Mutating a minibinder against a Xanthomonas oryzae DUF6624 protein

The target is a DUF6624 domain-containing protein from Xanthomonas oryzae.

Target sequence: MQHANGDIELQSKALKKFEPMVKSGEIDASKFALLSDRVLLASGKPQRFGSQLLSLTTGEPLDLGNPVAIERERDALGLMKLADYRCISEQLYKNSH

Starting binder: MKELSRSELKRVFELIIRRVFNSGDGNIDYSEIFSLFSDVEKGKITIEEFERRLDEIIRRRRQ

Predicted starting complex, target first:
């Protein structure tokens, strides 16, 4: 970890500038959610949308934490339900291996 | 202080997500990326210069 808490505030402010464009449809909601979650994970924080199911380092399942909060955030962006996302992601993983 | 247009904001987002998505690992220095984005907003660098520096950050990610 090479950065202080002040850097996470800068990252959060930057992401908030993209968020209105997600709601307008100018930026893809799935891509925004993935970027947001990877930034959080790199900072040692819980995911907001649950977009990253497996650790990029170990390949092991990640503990997503509070599913009620995640579903609320996903719904606000128009993303599919987390359970559906898990199902589709597992199917894609099986098909690529 | 330069205010970025919606098309410029979309361009910055696309540049970031393409590199993040293609990298496939979690060793990306997001703090440096968003510091560069702040520099674009302040008019210190262009979006073209942002793209070049972003590519450099991704090349160093395996550190």
């Amino acid at each position: 970890m090479q950065h202080a808490n002040g850097d996470i505030e800068l990252q959060s402010k930057a992401l908030k500038k993209f968020e209105p464009m997600v709601k307008s449809g100018e930026i893809d909601a799935s891509k925004f959610a993935l970027l947001s979650d990877r930034v959080l994970l790199a900072s040692g924080k819980p995911q907001r949308f649950g977009s990253q199911l497996l650790s990029l380092t170990t390949g092991e399942p990640l503990d997503l934490g509070n599913p009620v909060a995640i579903e609320r955030e996903r719904d606000a962006l128009g993303l599919m339900k987390l359970a559906d996302y898990r199902c589709i992601s597992e199917q894609l993983y099986k098909n690529s291996h | 202080m330069k205010e970025l247009s919606r098309s410029e904001l979309k361009r910055v987002f696309e540049l970031i997500i393409r590199r993040v998505f293609n990298s496939g690992d979690g060793n990306i220095d997001y703090s440096e990326i968003f510091s560069l984005f702040s520099d674009v907003e302040k008019g210190k660098i262009t979006i073209e210069e942002f793209e070049r520096r972003l590519d450099e950050i991704i090349r160093r990610r395996r550190q």

All structures and outcomes here are computed predictions, untested by experiment.

True or false: the G24P+S35R mutant would outperform the starting binder in binding the target.

Prediction: True, it would outperform it. On the binder's second helix, S35 only grazes target L10, whereas the longer, positive R35 forms a salt bridge with target D7. Binder S31 also gains a hydrogen bond to target Q11. Proline may stiffen the binder's loop, which still just brushes target L56. Neither mutation can take sole credit, and both carry forward into the baseline, the best design so far.

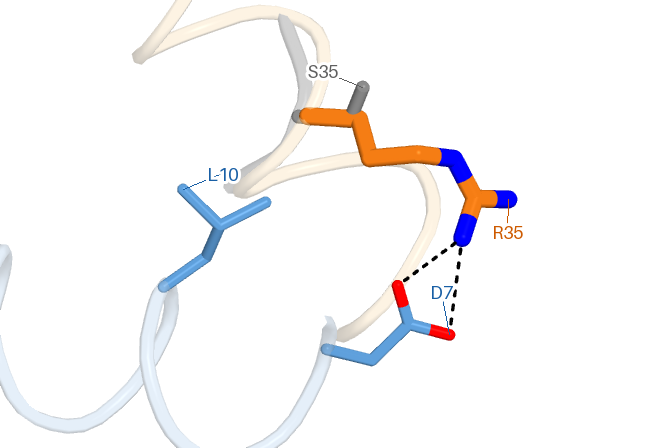
S35R near target D7 and L10, with the old side chain gray, the new one orange and target residues blue. Each close-up shows one of several predicted models, with close polar atoms joined by dashes; the text goes by what most predictions agree on, which may be fewer bonds.

Would swapping the baseline for the L9Q+E14S mutant improve our hit against the target?

Prediction: No, a setback. On the binder's first helix, L9 rests against target F18 and M21, a hydrophobic patch that polar glutamine only skims. Binder S14 loses glutamate's light contact with target K31, and hydrogen bonds from binder R6 to target S24 and binder K10 to the target E26 backbone disappear. The baseline stays.

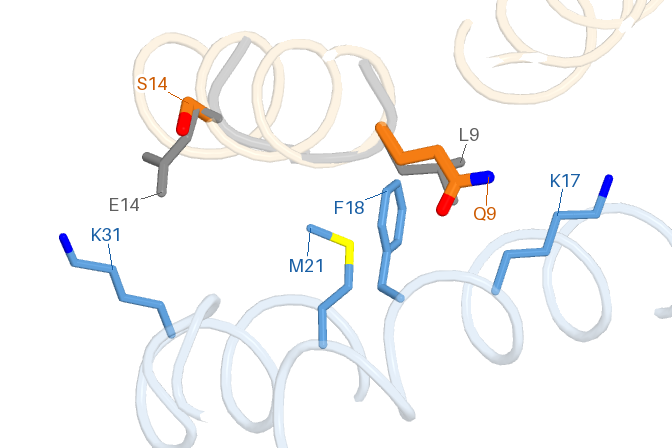
L9Q+E14S with target K17, F18, M21 and K31.

If you tried I17V+S31D in the binder, what outcome for binding would you anticipate?

Prediction: An improvement. On the second helix, binder D31 keeps serine's contacts with target D7 and Q11 and adds hydrogen bonds to the backbone of target G6 and D7. A carboxylate suits exposed backbone NH groups, so it may anchor this loop. The smaller binder V17 holds target L35 but releases target K31. Binder V20, F34 and F37 gain packing, while binder R35 loses its salt bridge. The mutations' effects cannot be separated, and both join the baseline.

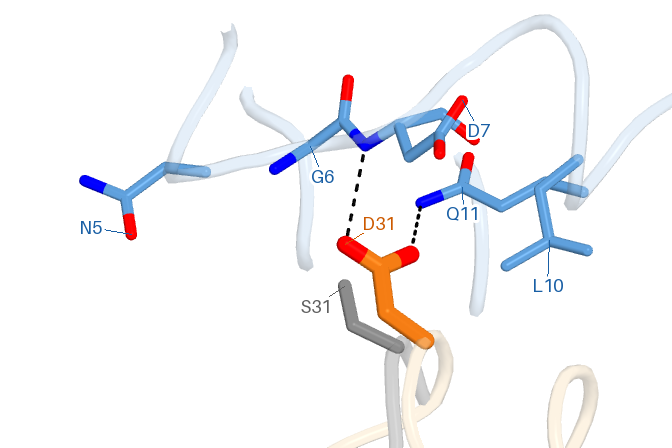
S31D with target N5, G6, D7, L10 and Q11.

What does Y30F+D31S do to the binder's affinity for the target?

Prediction: Lowers it sharply. Binder F30 lacks tyrosine's hydroxyl but still lies against target R38, V39 and A42. Beside it, S31 gives up the backbone bonds to target G6 and D7, and binder F34 and F37 lose some packing. Binder R35 regains its salt bridge, apparently without making up the difference. Neither mutation is kept.

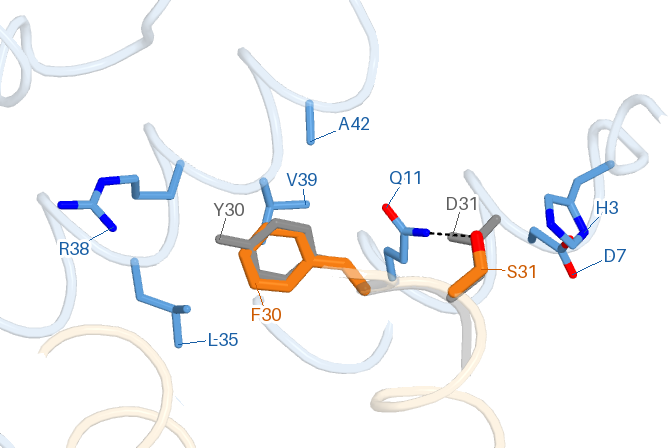
Y30F+D31S with target D7, Q11, R38, V39 and A42.

Consider N22A+E41D. Does it raise, lower, or preserve binding to the target?

Prediction: Roughly preserves it. Position 22 on the binder's first helix has no lasting target contact as either residue. On the second helix, binder D41 is shorter than glutamate but retains the salt bridge to target K17, suggesting that either acid can serve. The baseline is unchanged.

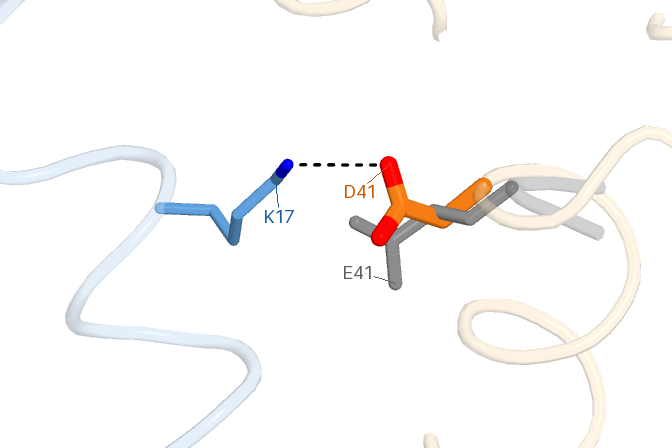
E41D with target K17.

True or false: the E14D+Y30F mutant would outperform the baseline in binding the target.

Prediction: False, it would underperform. In this baseline, binder E14 forms a salt bridge with target K31, which aspartate loses, probably for lack of reach. Binder F30 keeps the ring's packing and gains a backbone hydrogen bond with target N5. The lost bridge, the missing hydroxyl or both could be responsible, and the pair is dropped.

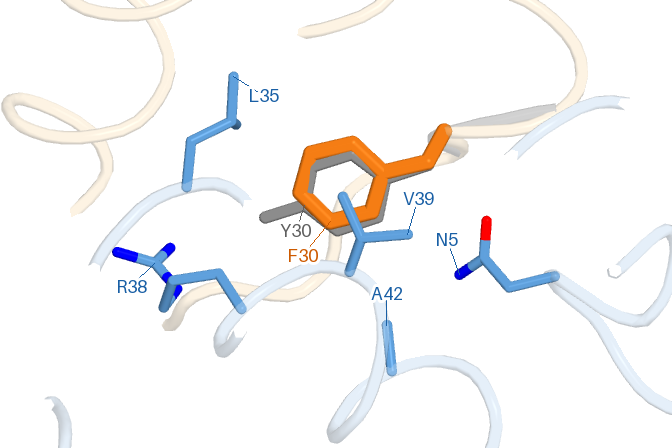
Y30F with target N5, L35, R38, V39 and A42.

Would replacing the baseline with the Y30F+K42E mutant improve our hit?

Prediction: No, a setback. The charge reversal at binder position 42, on the second helix, neither makes nor breaks a steady target contact. Binder F30 stays against target R38, V39 and A42 and adds packing and a backbone hydrogen bond with target N5. These contacts do not explain the decline. The baseline stands.

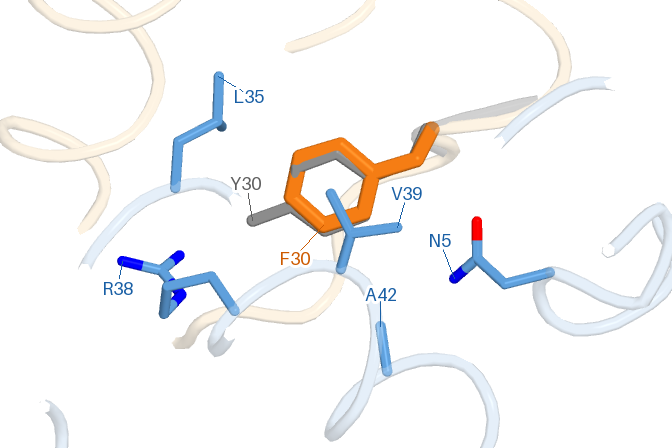
Y30F beside target N5, R38, V39 and A42.

If you tried Y30F+S38D, what would you expect for binding?

Prediction: A decline. Binder F30 again keeps its packing and engages target N5. Further along the helix, binder D38 forms a salt bridge with target K13, where serine had no steady partner. The added contacts leave the result unexplained, and the mutant is set aside. Its shared feature with other losing mutants is Y30F, which suggests that the hydroxyl matters, though that mutation is not tested alone.

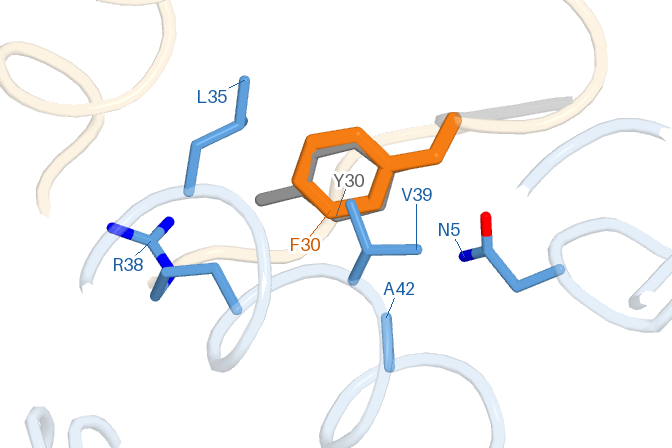
Y30F among target N5, L35, R38, V39 and A42.

What does Y30W+D31S do to the binder's affinity?

Prediction: Lowers it greatly. The bulkier binder W30 meets target L35 and leaves target A42, while binder S31 still bonds to target D7 but no longer to G6. Binder V20 loses both its packing with target L35 and its backbone hydrogen bond with target R38. A larger ring and a looser hold on the loop may together shift the binder. Both mutations are discarded.

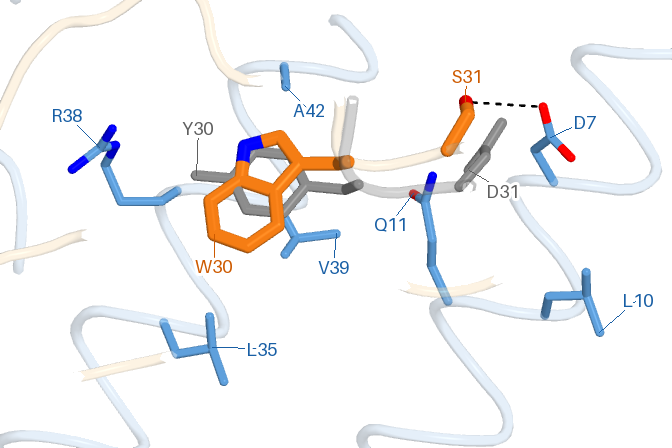
Y30W+D31S with target D7, Q11, L35, R38, V39 and A42.

Consider F13M+E14D. Does it raise, lower, or preserve binding?

Prediction: Lowers it. From the first helix, binder F13 nestles among target F18, I27, K31, F32 and L35. Flexible methionine loses K31 and F32, probably filling this largely hydrophobic site less fully than the ring. Binder D14 again lacks the salt bridge to target K31, so either mutation could contribute. Neither carries forward.

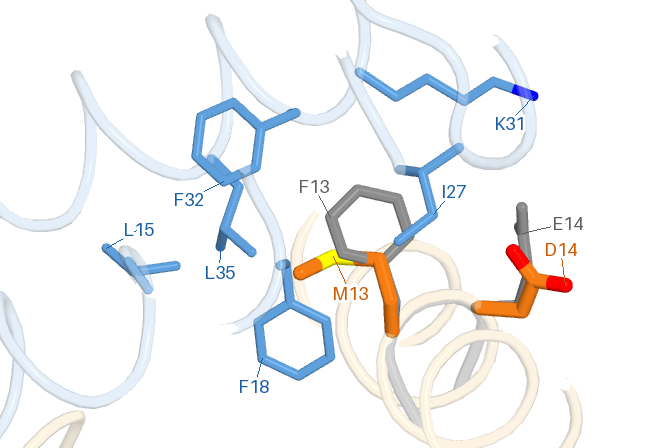
F13M+E14D with target F18, I27, K31, F32 and L35.

True or false: the I16F+Y30Q mutant would bind the target better than the baseline.

Prediction: False, it would fall far short. Binder Q30 only skims target R38, V39 and A42, lacking the broad ring with which tyrosine covers them. On the first helix, binder F16 contacts target F18 in place of L35, and binder V17 also leaves target L35. Binder D31 now sits close to the like charge of target D7, a possible further cost. The baseline remains.

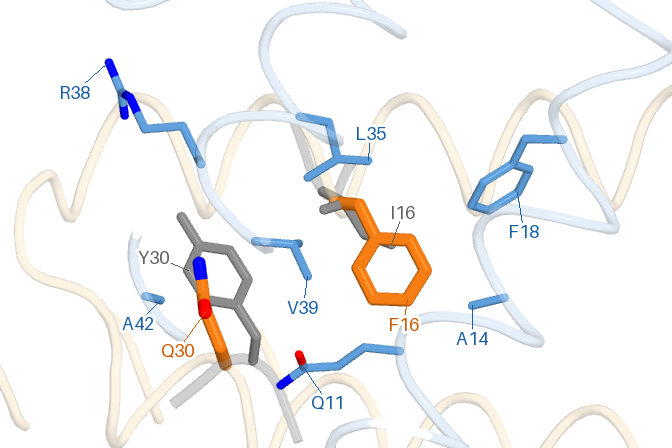
I16F+Y30Q with target F18, L35, R38, V39 and A42.

Would swapping the baseline for the K10N+F34H mutant improve our hit?

Prediction: No, a step back. On the first helix, the shorter binder N10 loses lysine's hydrogen bond to the target E26 backbone. On the second, binder F34 fits against target L10, Q11, A14, L15 and V39. Histidine, smaller and more polar, loses A14 and L15 and likely suits this greasy surface less well. Binder D31 also loses its bonds to the target backbone. The pair is not kept.

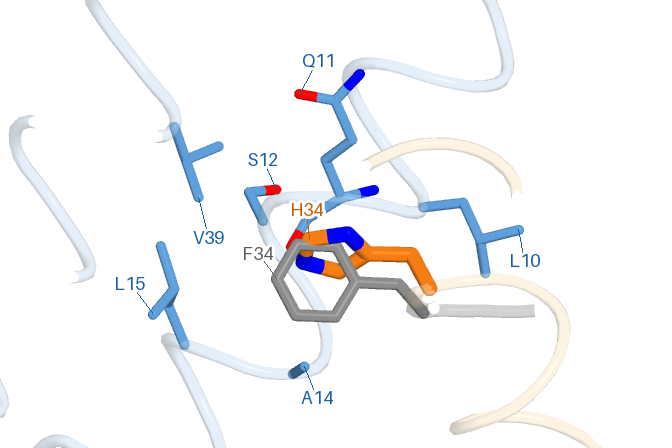
F34H with target L10, Q11, A14, L15 and V39.

If you tried F13L+D31Q, what outcome for binding would you anticipate?

Prediction: A decline. Binder L13 retains target F18 and I27 but misses K31, F32 and L35, so hydrophobicity alone seems insufficient here. Binder Q31, longer than aspartate and uncharged, touches target D7 without the hydrogen bonds to the target loop or Q11. Both positions lose contacts, and the baseline holds.

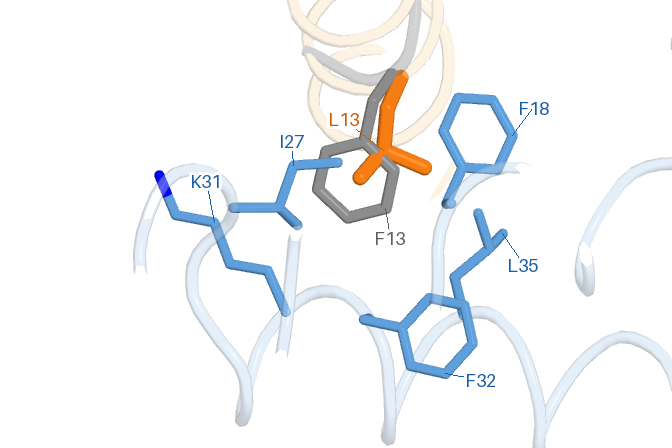
F13L with target F18, I27, K31, F32 and L35.

What does F13W+F37W do to affinity for the target?

Prediction: Lowers it substantially. Binder W13 reaches the same target residues as phenylalanine, but its neighbors suffer: binder E14 loses its salt bridge, and binder I16 and V17 lose target L35. On the second helix, binder W37 keeps target A14 and F18 but loses K17. The larger rings may prop the surfaces apart, and neither is adopted.

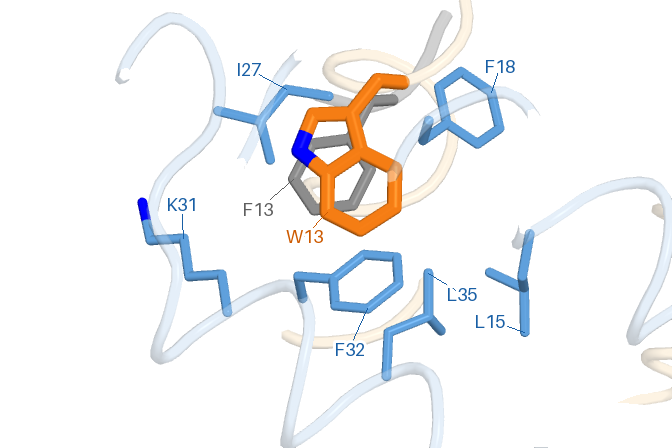
F13W with target L15, F18, I27, K31, F32 and L35.

Consider F21Y+D31N. Does it raise, lower, or preserve binding?

Prediction: Lowers it. Late in the first helix, binder F21 lies against target K31, L34 and L35, while the more polar tyrosine keeps only L34. Binder N31 hydrogen bonds to target D7 and Q11 but lacks aspartate's hold on the loop backbone. Since the two are similar in shape, charge may matter, though F21Y clouds the comparison. The baseline stays.

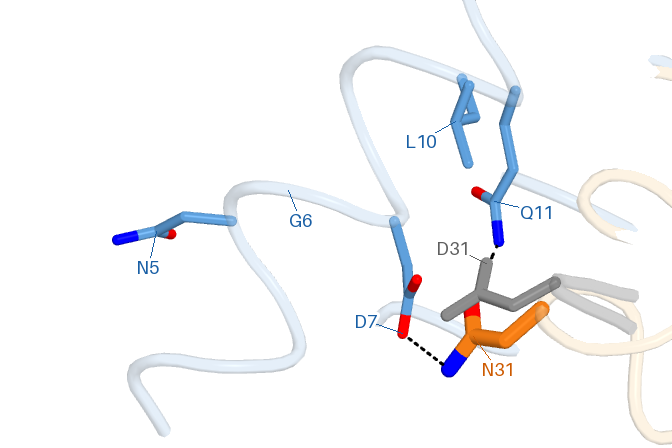
D31N with target N5, G6, D7, L10 and Q11.

True or false: the L9F+F34M mutant would outperform the baseline in binding.

Prediction: False, it would underperform. Binder F9 adds target F18 to its contact with M21, but binder M34 no longer reaches target V39, and binder V20 loses its backbone hydrogen bond with target R38. Methionine may span the target's helical surface less well than a flat ring. Both mutations are left behind.

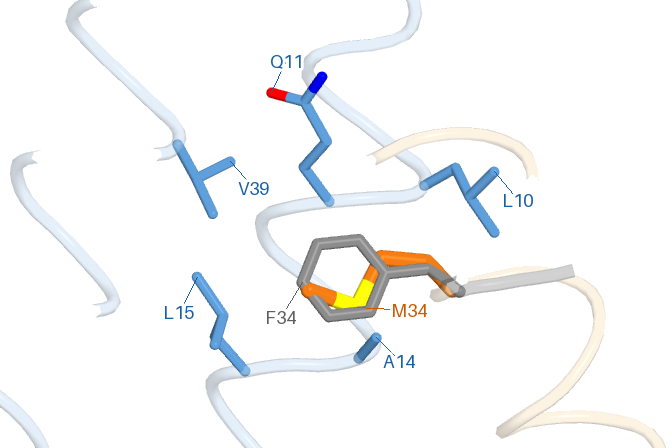
F34M with target L10, Q11, A14, L15 and V39.

Would trading the baseline for the P24G+Y30F mutant improve our hit?

Prediction: No, a setback. Glycine in the binder's loop gains a backbone hydrogen bond with target R38, and binder F30 keeps tyrosine's packing, while binder F21 loses target K31. These small changes offer no clear explanation, although a floppier loop or the absent hydroxyl could contribute. The baseline is retained.

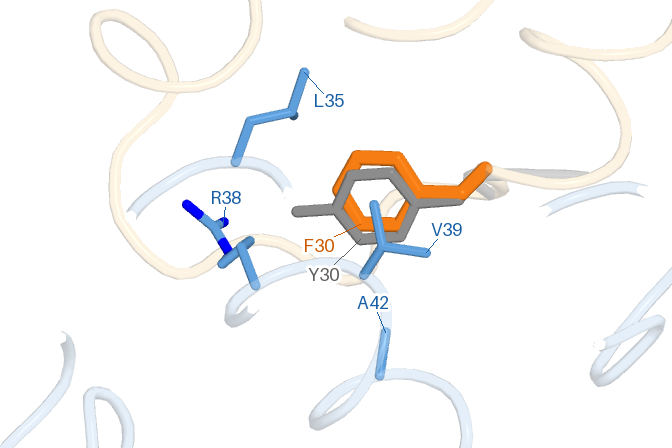
Y30F with target L35, R38, V39 and A42.

The best design overall carries I17V+G24P+S31D+S35R. It is predicted to bind far better than the starting binder, and its interface is modelled with confidence.

Final binder: MKELSRSELKRVFELIVRRVFNSPDGNIDYDEIFRLFSDVEKGKITIEEFERRLDEIIRRRRQ

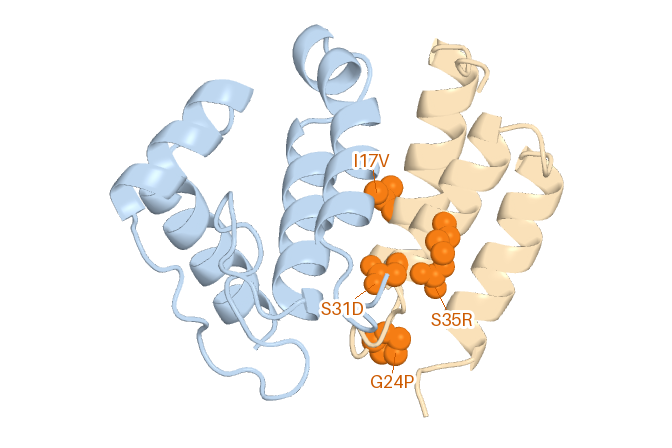
The final complex, with the target pale blue, the binder pale orange and side chains that differ from the start as orange spheres.

Against this target, the predictions favor a closely fitted aromatic core. That means phenylalanine at binder position 13 for the site around target F18, I27 and F32, at 34 to span target L10, L15 and V39, and at 37 against target A14 and F18. They favor tyrosine at binder position 30, over target R38, V39 and A42, and hydrophobic side chains at binder positions 16, 17, 20 and 21 around target L35.

Around that core, they favor aspartate at binder position 31 for the backbone of target G6 and D7, lysine at 10 for the target E26 backbone, glutamate at 14 for target K31, and either acid at 41 for target K17. Because the mutations come in pairs, each preference is an inference. The predictions argue against enlarging the core rings to tryptophan, replacing them with flexible or more polar side chains, removing the binder's Y30 hydroxyl or giving up its D31, even when a new contact appears elsewhere.